# Side-chain choices in a minibinder against mercuric reductase

The binder covers a face of mercuric reductase built from beta strands, with a helix along one side. Methionine, valine and phenylalanine side chains form a hydrophobic patch there, and acidic residues line the rim.

Target sequence: MSTVTTLGVTGMTCANCVAHVTEELEKIDGVEQVMTVLEEGGESEVTVFSDEPLDEDALRAAVAEAGDDYAVASVEIQPDALAAQQAEQAPARQAAHDHAARDGDAG

Starting minibinder, 87 residues: GPLALLRAAPESSYRDVIYYVAREYIREARERRLSGAEAEALLARAFRDFLAILYFIRDNVKSSLERRRLYRFVRRNLAGVLRVIKQ

Structure prediction before any mutation:
Amino acid sequence: MSTVTTLGVTGMTCANCVAHVTEELEKIDGVEQVMTVLEEGGESEVTVFSDEPLDEDALRAAVAEAGDDYAVASVEIQPDALAAQQAEQAPARQAAHDHAARDGDAG
Amino acid sequence: GPLALLRAAPESSYRDVIYYVAREYIREARERRLSGAEAEALLARAFRDFLAILYFIRDNVKSSLERRRLYRFVRRNLAGVLRVIKQ
């Protein structure tokens, strides 16, 4: 089963920073893929995909190993993104179509 | 690809585009009954496309709050895709 862990990481400033964080995270047993959206001067979004839940302390240690100025500001585990996706999308689209009075035109 | 769809769409439709891209991957994975190397290739393609979507959002959505909301939506959609490919 795939686990998705999202780390908010501060202190990353360039593409080399992303590569170093990725390399350290990939050394953790069980990490399959790492995706990073670099946000210079702010909190970058580092997403780690794995089959089993990862040790949060191991994740924090990997980020720290990649560079002294990096810090994990947040950690979020997402258990079922497909079900959450469907719920978020359906209500929004449904609300937009709530009043379908014209729909009563019997063609 | 997905960037062409995003460039043609208003920001209010980005969630719909992201959802559409994810649904297409899920459909492909289920219809083809992928194995081994085929599943790995589809997974690699999905990662490439969704990463491109994330950087498009970073570069084209001005509100930091809206960018983070869209990143979460992308992550959730991609996790769904990966779950199907890896089954």

None of these binders has been made or tested, so all structures and binding effects are predictions.

At the start, binder helices 3 and 4 cover target M35, V37 and F49, while arginines and a lysine pair with the acidic rim. Each mutant is built on and compared with the baseline, meaning the best design so far.

## 1. R76K

R76K on the target: a probable wash. In helix 4, binder R76 hydrogen-bonds to target Q78, rests against A84 and forms a salt bridge with E88. Lysine keeps the charge but holds no lasting contact, and the binder shifts. Those arginine contacts apparently add little net benefit. The baseline is unchanged.

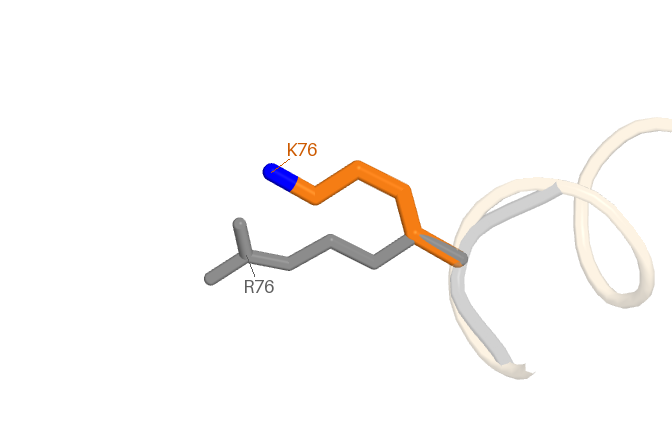
R76K, with the old binder overlaid on the new pose, the old side chain gray and the new one orange; no target residue (blue in close-ups) is near enough to draw. Throughout, dashed lines are the polar contacts of just the one model drawn; the description keeps to bonds found in a majority of the models.

## 2. F73K

The thing to know about F73K is that it is predicted to leave binding alone. Binder F73, in helix 4, only grazes target E88, and lysine only grazes target Q89, gaining no salt bridge. The binder moves and its R76 loses touch with target A84, at no evident cost. F73 stays.

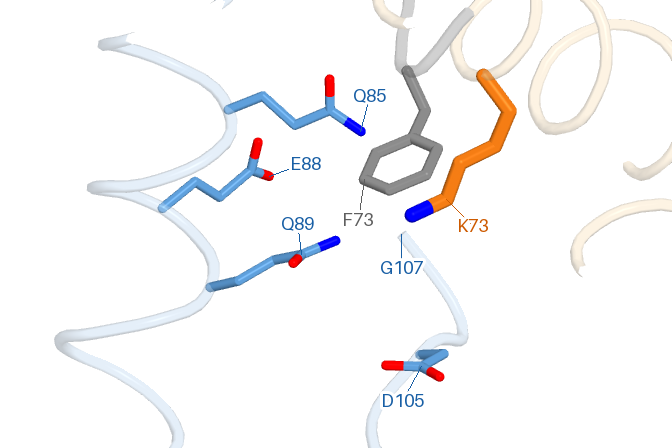
F73K with target Q85, E88 and Q89.

## 3. F47R

Under F47R, predicted affinity goes down. Binder F47, in helix 3, lies against target Q33, M35 and F49. Arginine keeps only M35, and the binder adopts a different pose. A charged, flexible side chain is probably a poor substitute for a ring on this hydrophobic patch, so the baseline keeps F47.

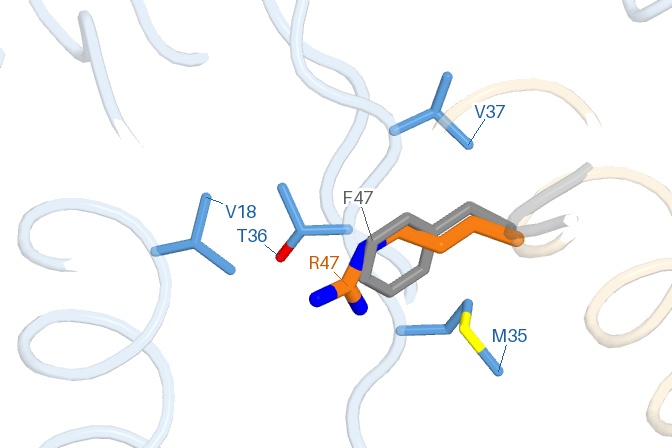
F47R with target V18, M35, T36 and V37, the old binder overlaid on the new pose.

## 4. D16Q/Y55V

If we introduce D16Q/Y55V, we can expect looser binding. Binder D16, in helix 2, has no stable target contact, whereas Y55 in helix 3 hydrogen-bonds to the backbone of target T36 and L38 and leans on T36 and V37. The mutant cannot be placed reliably. Valine lacks tyrosine's reach and hydroxyl, making it the likelier culprit, though neither mutation is tried alone. Both are dropped.

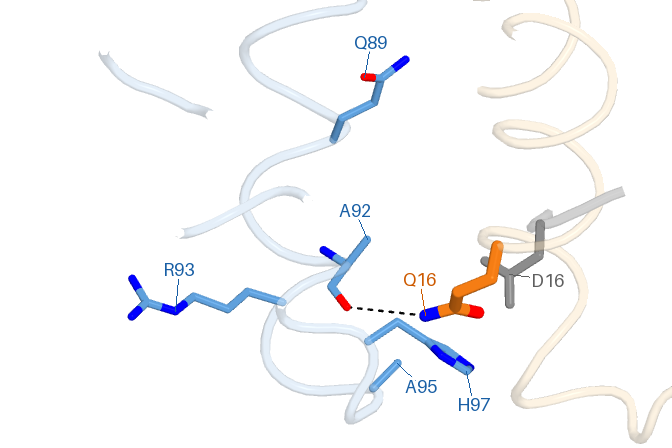
D16Q with target Q89, A92, R93, A95 and H97.

## 5. D16S/F47R

With D16S/F47R, the binder is predicted to bind far more weakly than the baseline. It again loses the ring that covers target Q33, M35 and F49, and no dependable pose emerges. The drop exceeds that of F47R alone, hinting that binder D16 matters in a way its contacts do not explain. Neither mutation is kept.

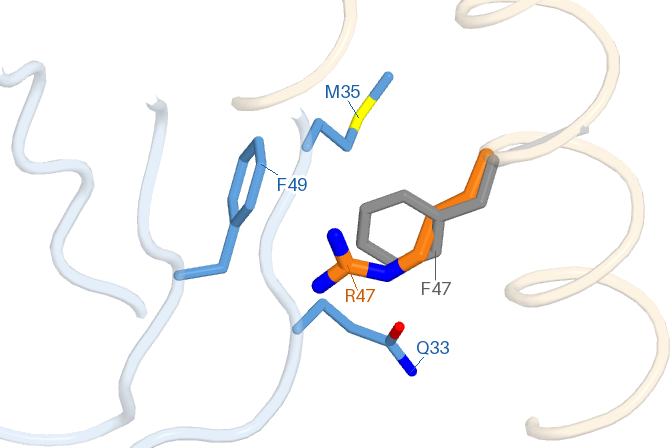
F47R overlaid on the baseline pose, with target Q33, M35 and F49.

## 6. R58Y

R58Y on the target: a probable impairment. Binder R58, in helix 3, runs along target V37 and E39 and hydrogen-bonds to the L38 backbone. The mutant's placement is uncertain, but a rigid, neutral ring plausibly suits this acidic loop less well than a long, positive side chain. R58 remains.

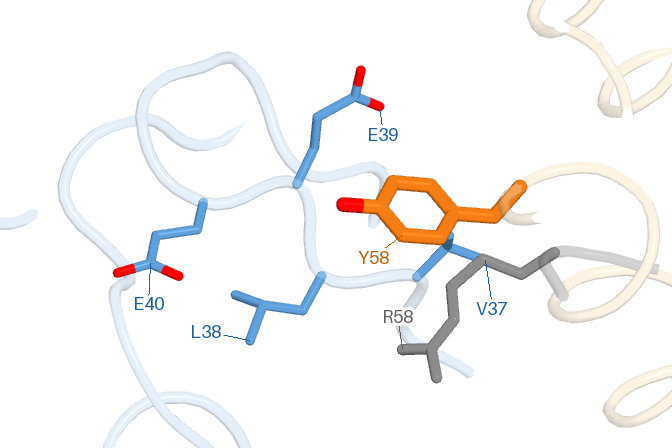
R58Y with target V37, L38, E39 and E40.

## 7. F50M

What to know about F50M is that it leaves the modelled interaction about as strong as before. Either side chain at this helix 3 position merely brushes target M35, which may be why the hydrophobic swap is tolerated. The pose adjusts, separating binder R76 from target A84. The mutation is not carried forward.

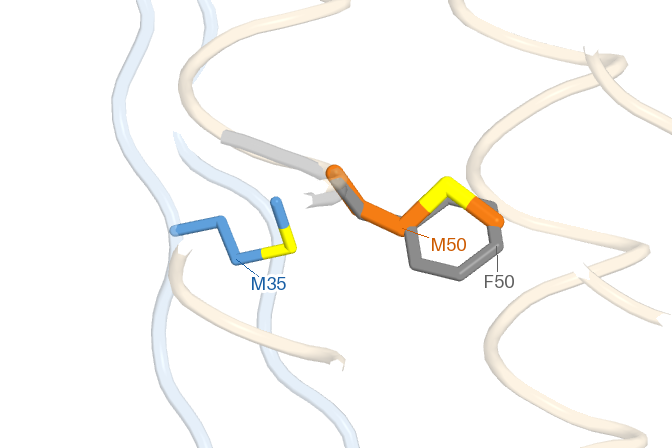
F50M with target M35, the old binder overlaid on the new pose.

## 8. L82Y

Under L82Y, computed affinity holds steady. Binder L82, in helix 4, sits against target F49. In a shifted pose, tyrosine instead meets target S2 and E32 and hydrogen-bonds to D51. This looks like an even trade of hydrophobic packing for polar rim contacts, and the baseline keeps leucine.

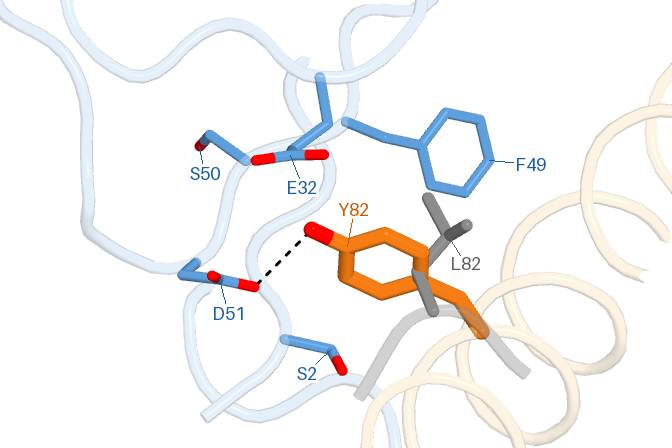
L82Y with target S2, E32, F49 and D51.

## 9. L54Y

Introduce L54Y, and the prediction is looser binding. Binder L54, in helix 3, nestles against target V37, and the mutant has no trustworthy pose. Tyrosine may be too bulky or too polar for a spot where two aliphatic side chains meet. L54 is retained.

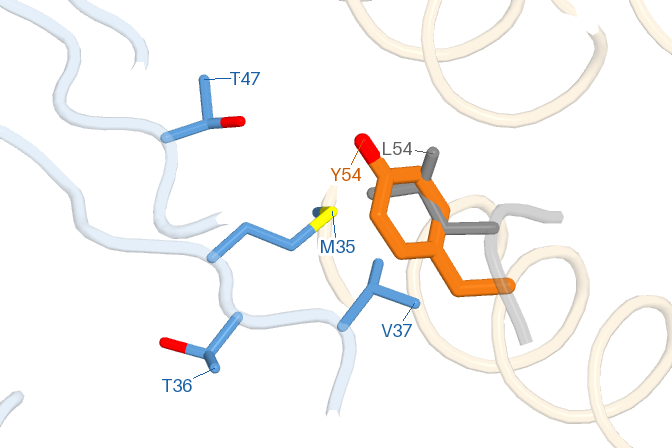
L54Y with target M35, T36, V37 and T47.

## 10. R58F/N77Y

Next is R58F/N77Y, which is expected to bind much more weakly than the baseline. Phenylalanine cannot replace binder R58's hydrogen bond to the target L38 backbone, while tyrosine adds bulk in helix 4 where N77 just reaches target Q85. The loss fits the R58Y result, but without a reliable pose or either mutation alone, blame cannot be divided. Both are discarded.

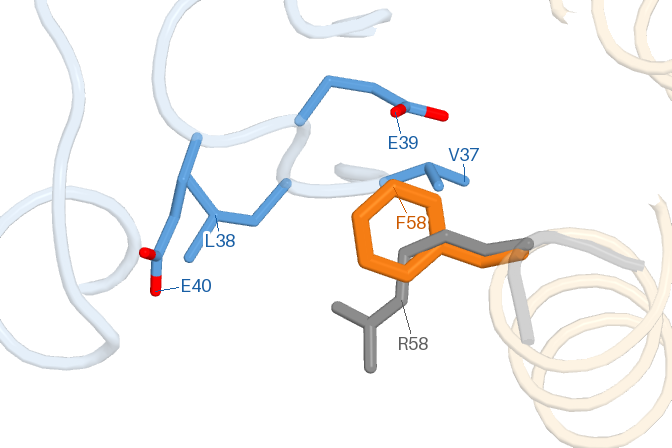
R58F overlaid on the baseline pose, with target V37, L38, E39 and E40.

## 11. K86R

K86R on the target: a probable impairment. Binder K86, at the end of helix 4, forms salt bridges with target E32 and D51. Arginine preserves the charge, yet the mutant cannot be positioned with confidence, and the contacts do not explain why. The baseline keeps lysine.

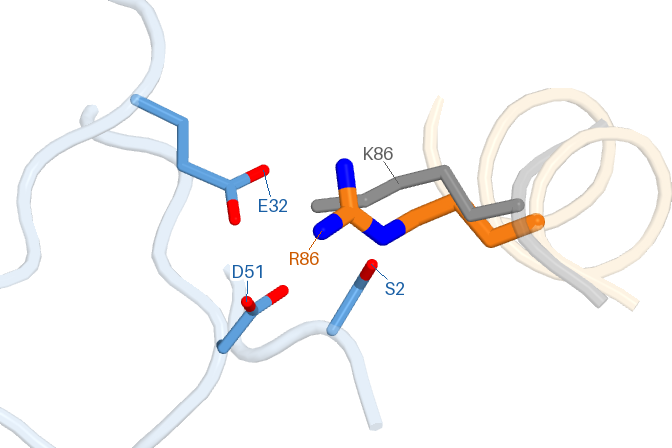
K86R overlaid on the baseline pose, with target S2, E32 and D51.

## 12. N77H

The point about N77H is that it leaves predicted binding essentially unchanged. Binder N77 makes only glancing contact with target Q85, so there is probably little to lose when histidine finds no steady partner. The binder shifts, and its R76 again leaves target A84. N77 stays.

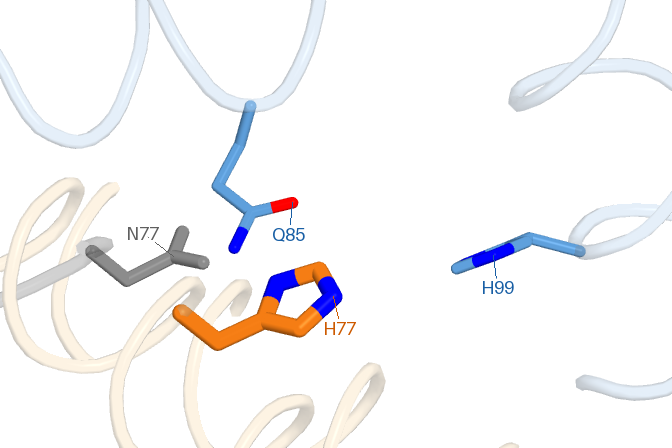
N77H with target Q85 and H99.

## 13. F73D

Under F73D, modelled affinity holds level. Aspartate replaces the binder's faint contact with target E88 by a like charge near it, and the shifted pose parts binder R76 from target A84. Since both lysine and aspartate are tolerated, position 73 seems peripheral in this baseline. The starting design still stands.

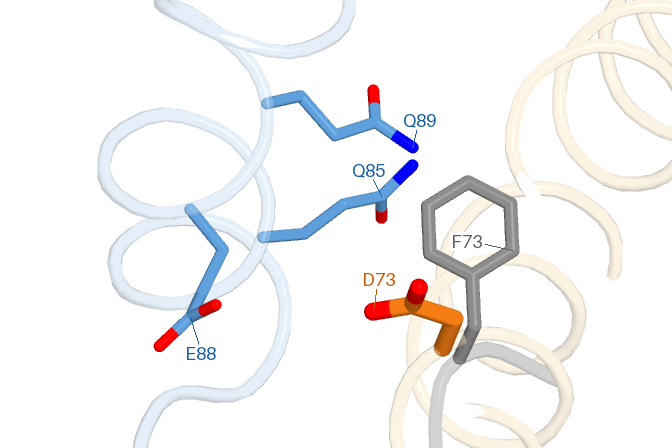
F73D with target Q85, E88 and Q89.

## 14. R23Q/L78F

If we introduce R23Q/L78F, we see much tighter predicted binding. Binder position 23, in helix 2, has no persistent target contact before or after. In helix 4, L78 touches target M35 and F49, and phenylalanine keeps both while adding Q33.

The binder also resettles: its F47 gains target V34, its L54 gains M35 and its A79 gains F49. In exchange, binder F47 leaves target F49, L51 leaves M35, and R67 loses its salt bridge to E39. The larger ring plausibly fills the hydrophobic patch better, but its effect cannot be separated from that of R23Q. Both mutations enter the baseline.

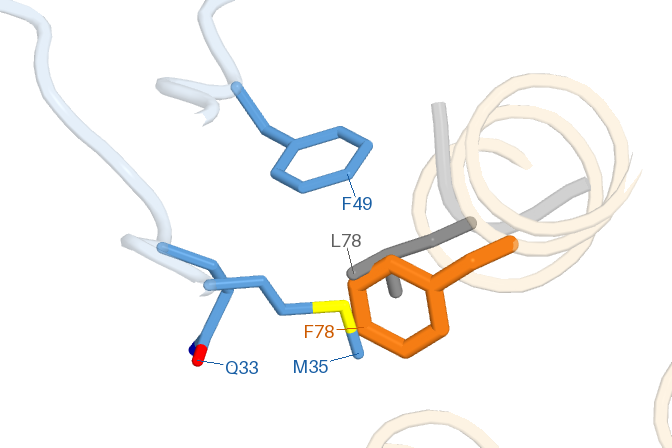
L78F with target Q33, M35 and F49.

## 15. R76Y

With R76Y, the binder is computed to bind more strongly than the new baseline. It gives up arginine's hydrogen bond to target Q78 and salt bridge to E88, and tyrosine settles against target V4, Q78, A84, Q85 and E88. Broad packing between the target's sheet and helix seems more useful here than charge, consistent with R76K shedding the polar contacts harmlessly. Y76 is carried forward.

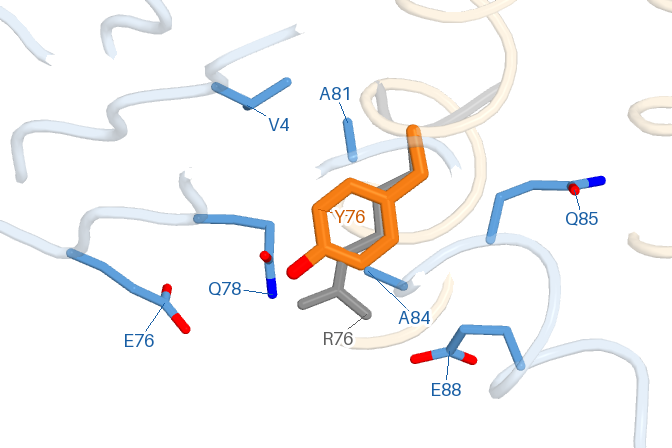
R76Y with target V4, Q78, A84, Q85 and E88.

## 16. R75A

R75A on the target: a probable improvement. Binder R75, in helix 4, lies across target V4, T6, T47 and F49, with a hydrogen bond to T6 and a salt bridge to E45. Alanine retains only F49. Elsewhere, binder Y19 gains target Q85, binder F50 engages M35 and binder R67 recovers its bridge to E39, while binder R83 leaves target L82.

One reading is that arginine's bulk and the cost of stripping water from its charge outweigh its contacts, so alanine lets the rest of the interface seat better. A75 joins the baseline.

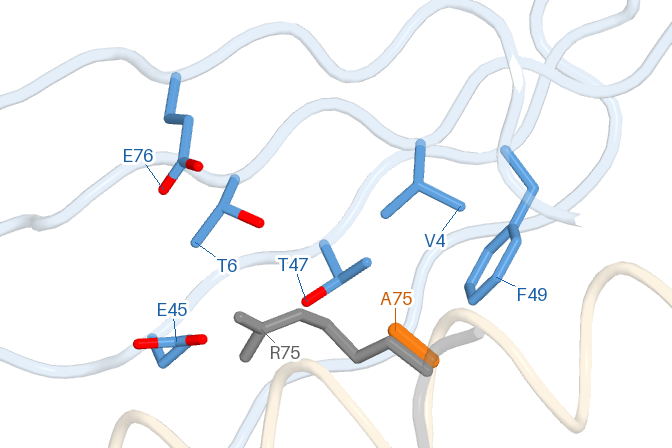
R75A with target V4, T6, E45, T47 and F49.

## 17. A79L

The thing to know about A79L is that it makes little difference to expected binding. In helix 4, binder A79 touches target F49, and leucine extends that to M1, S2, V4 and A81. Binder Y55 and L82 gain packing on target T36 and M1 respectively, and binder R72 switches from target E76 to E88. However, binder Y19 loses target Q85 and binder K86 loses its bridge to D51. The changes appear to cancel, so A79 stays.

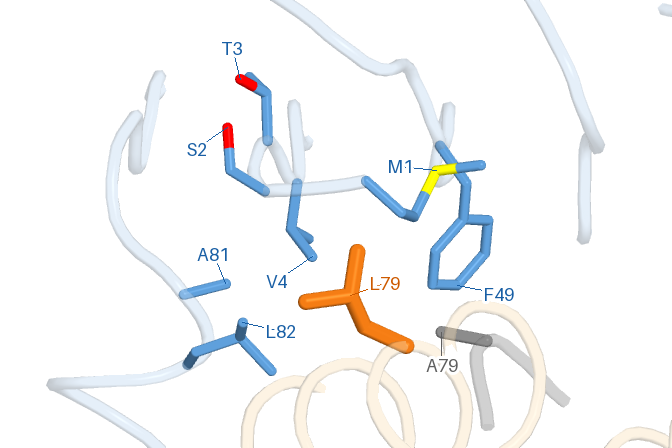
A79L with target M1, S2, V4, F49 and A81.

## 18. K86M

Under K86M, predicted affinity holds steady. Methionine still rests on target E32 but forfeits the salt bridges to E32 and D51, while binder Y55 gains packing on target T36. These bridges seem dispensable here, perhaps because they are exposed to water. Given that K86R fares worse in the starting design, charge alone does not account for this position. The mutation is not adopted.

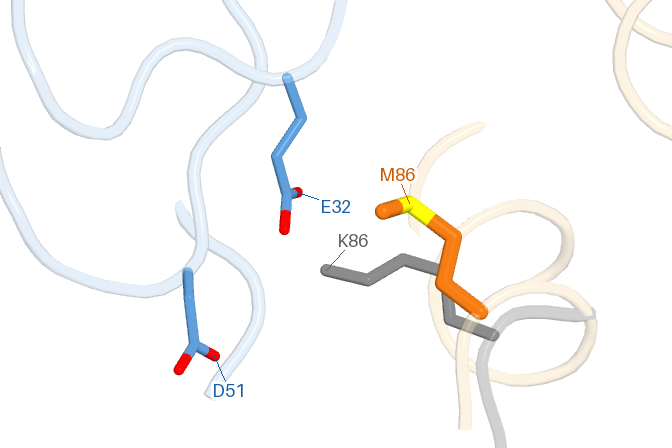
K86M with target E32 and D51.

## The best design and what the target wants

The best design is R23Q/R75A/R76Y/L78F, with a confidently modelled interface and far better predicted binding than the start.

Final sequence: GPLALLRAAPESSYRDVIYYVAQEYIREARERRLSGAEAEALLARAFRDFLAILYFIRDNVKSSLERRRLYRFVAYNFAGVLRVIKQ

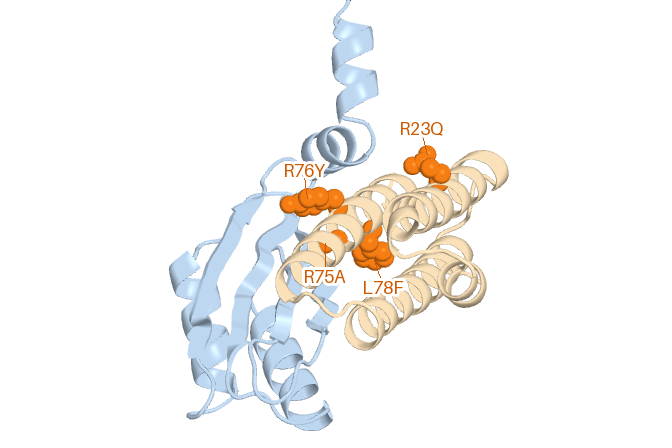
The final complex, with the target pale blue, the binder pale orange and side chains that differ from the start as orange spheres.

The predictions favor hydrophobic cover over target M35, V37 and F49: phenylalanine at binder position 47, leucine at 54, and probably phenylalanine at 78, though that is seen only together with R23Q. They also favor tyrosine at binder 76, between the target's sheet and helix, beside a small alanine at 75. Binder Y55 and R58 look worth preserving for their hydrogen bonds to the target backbone at T36 and L38.

On the binder, the changes to avoid are arginine at 47 or 86, tyrosine at 54, aromatic rings at 58, and probably valine at 55. Replacing D16 also deserves caution. Positions 50, 73, 77, 79 and 82 tolerate the substitutions tried without benefiting. Despite the target's acidic rim, the predictions reward well-fitted packing more than they reward keeping every salt bridge.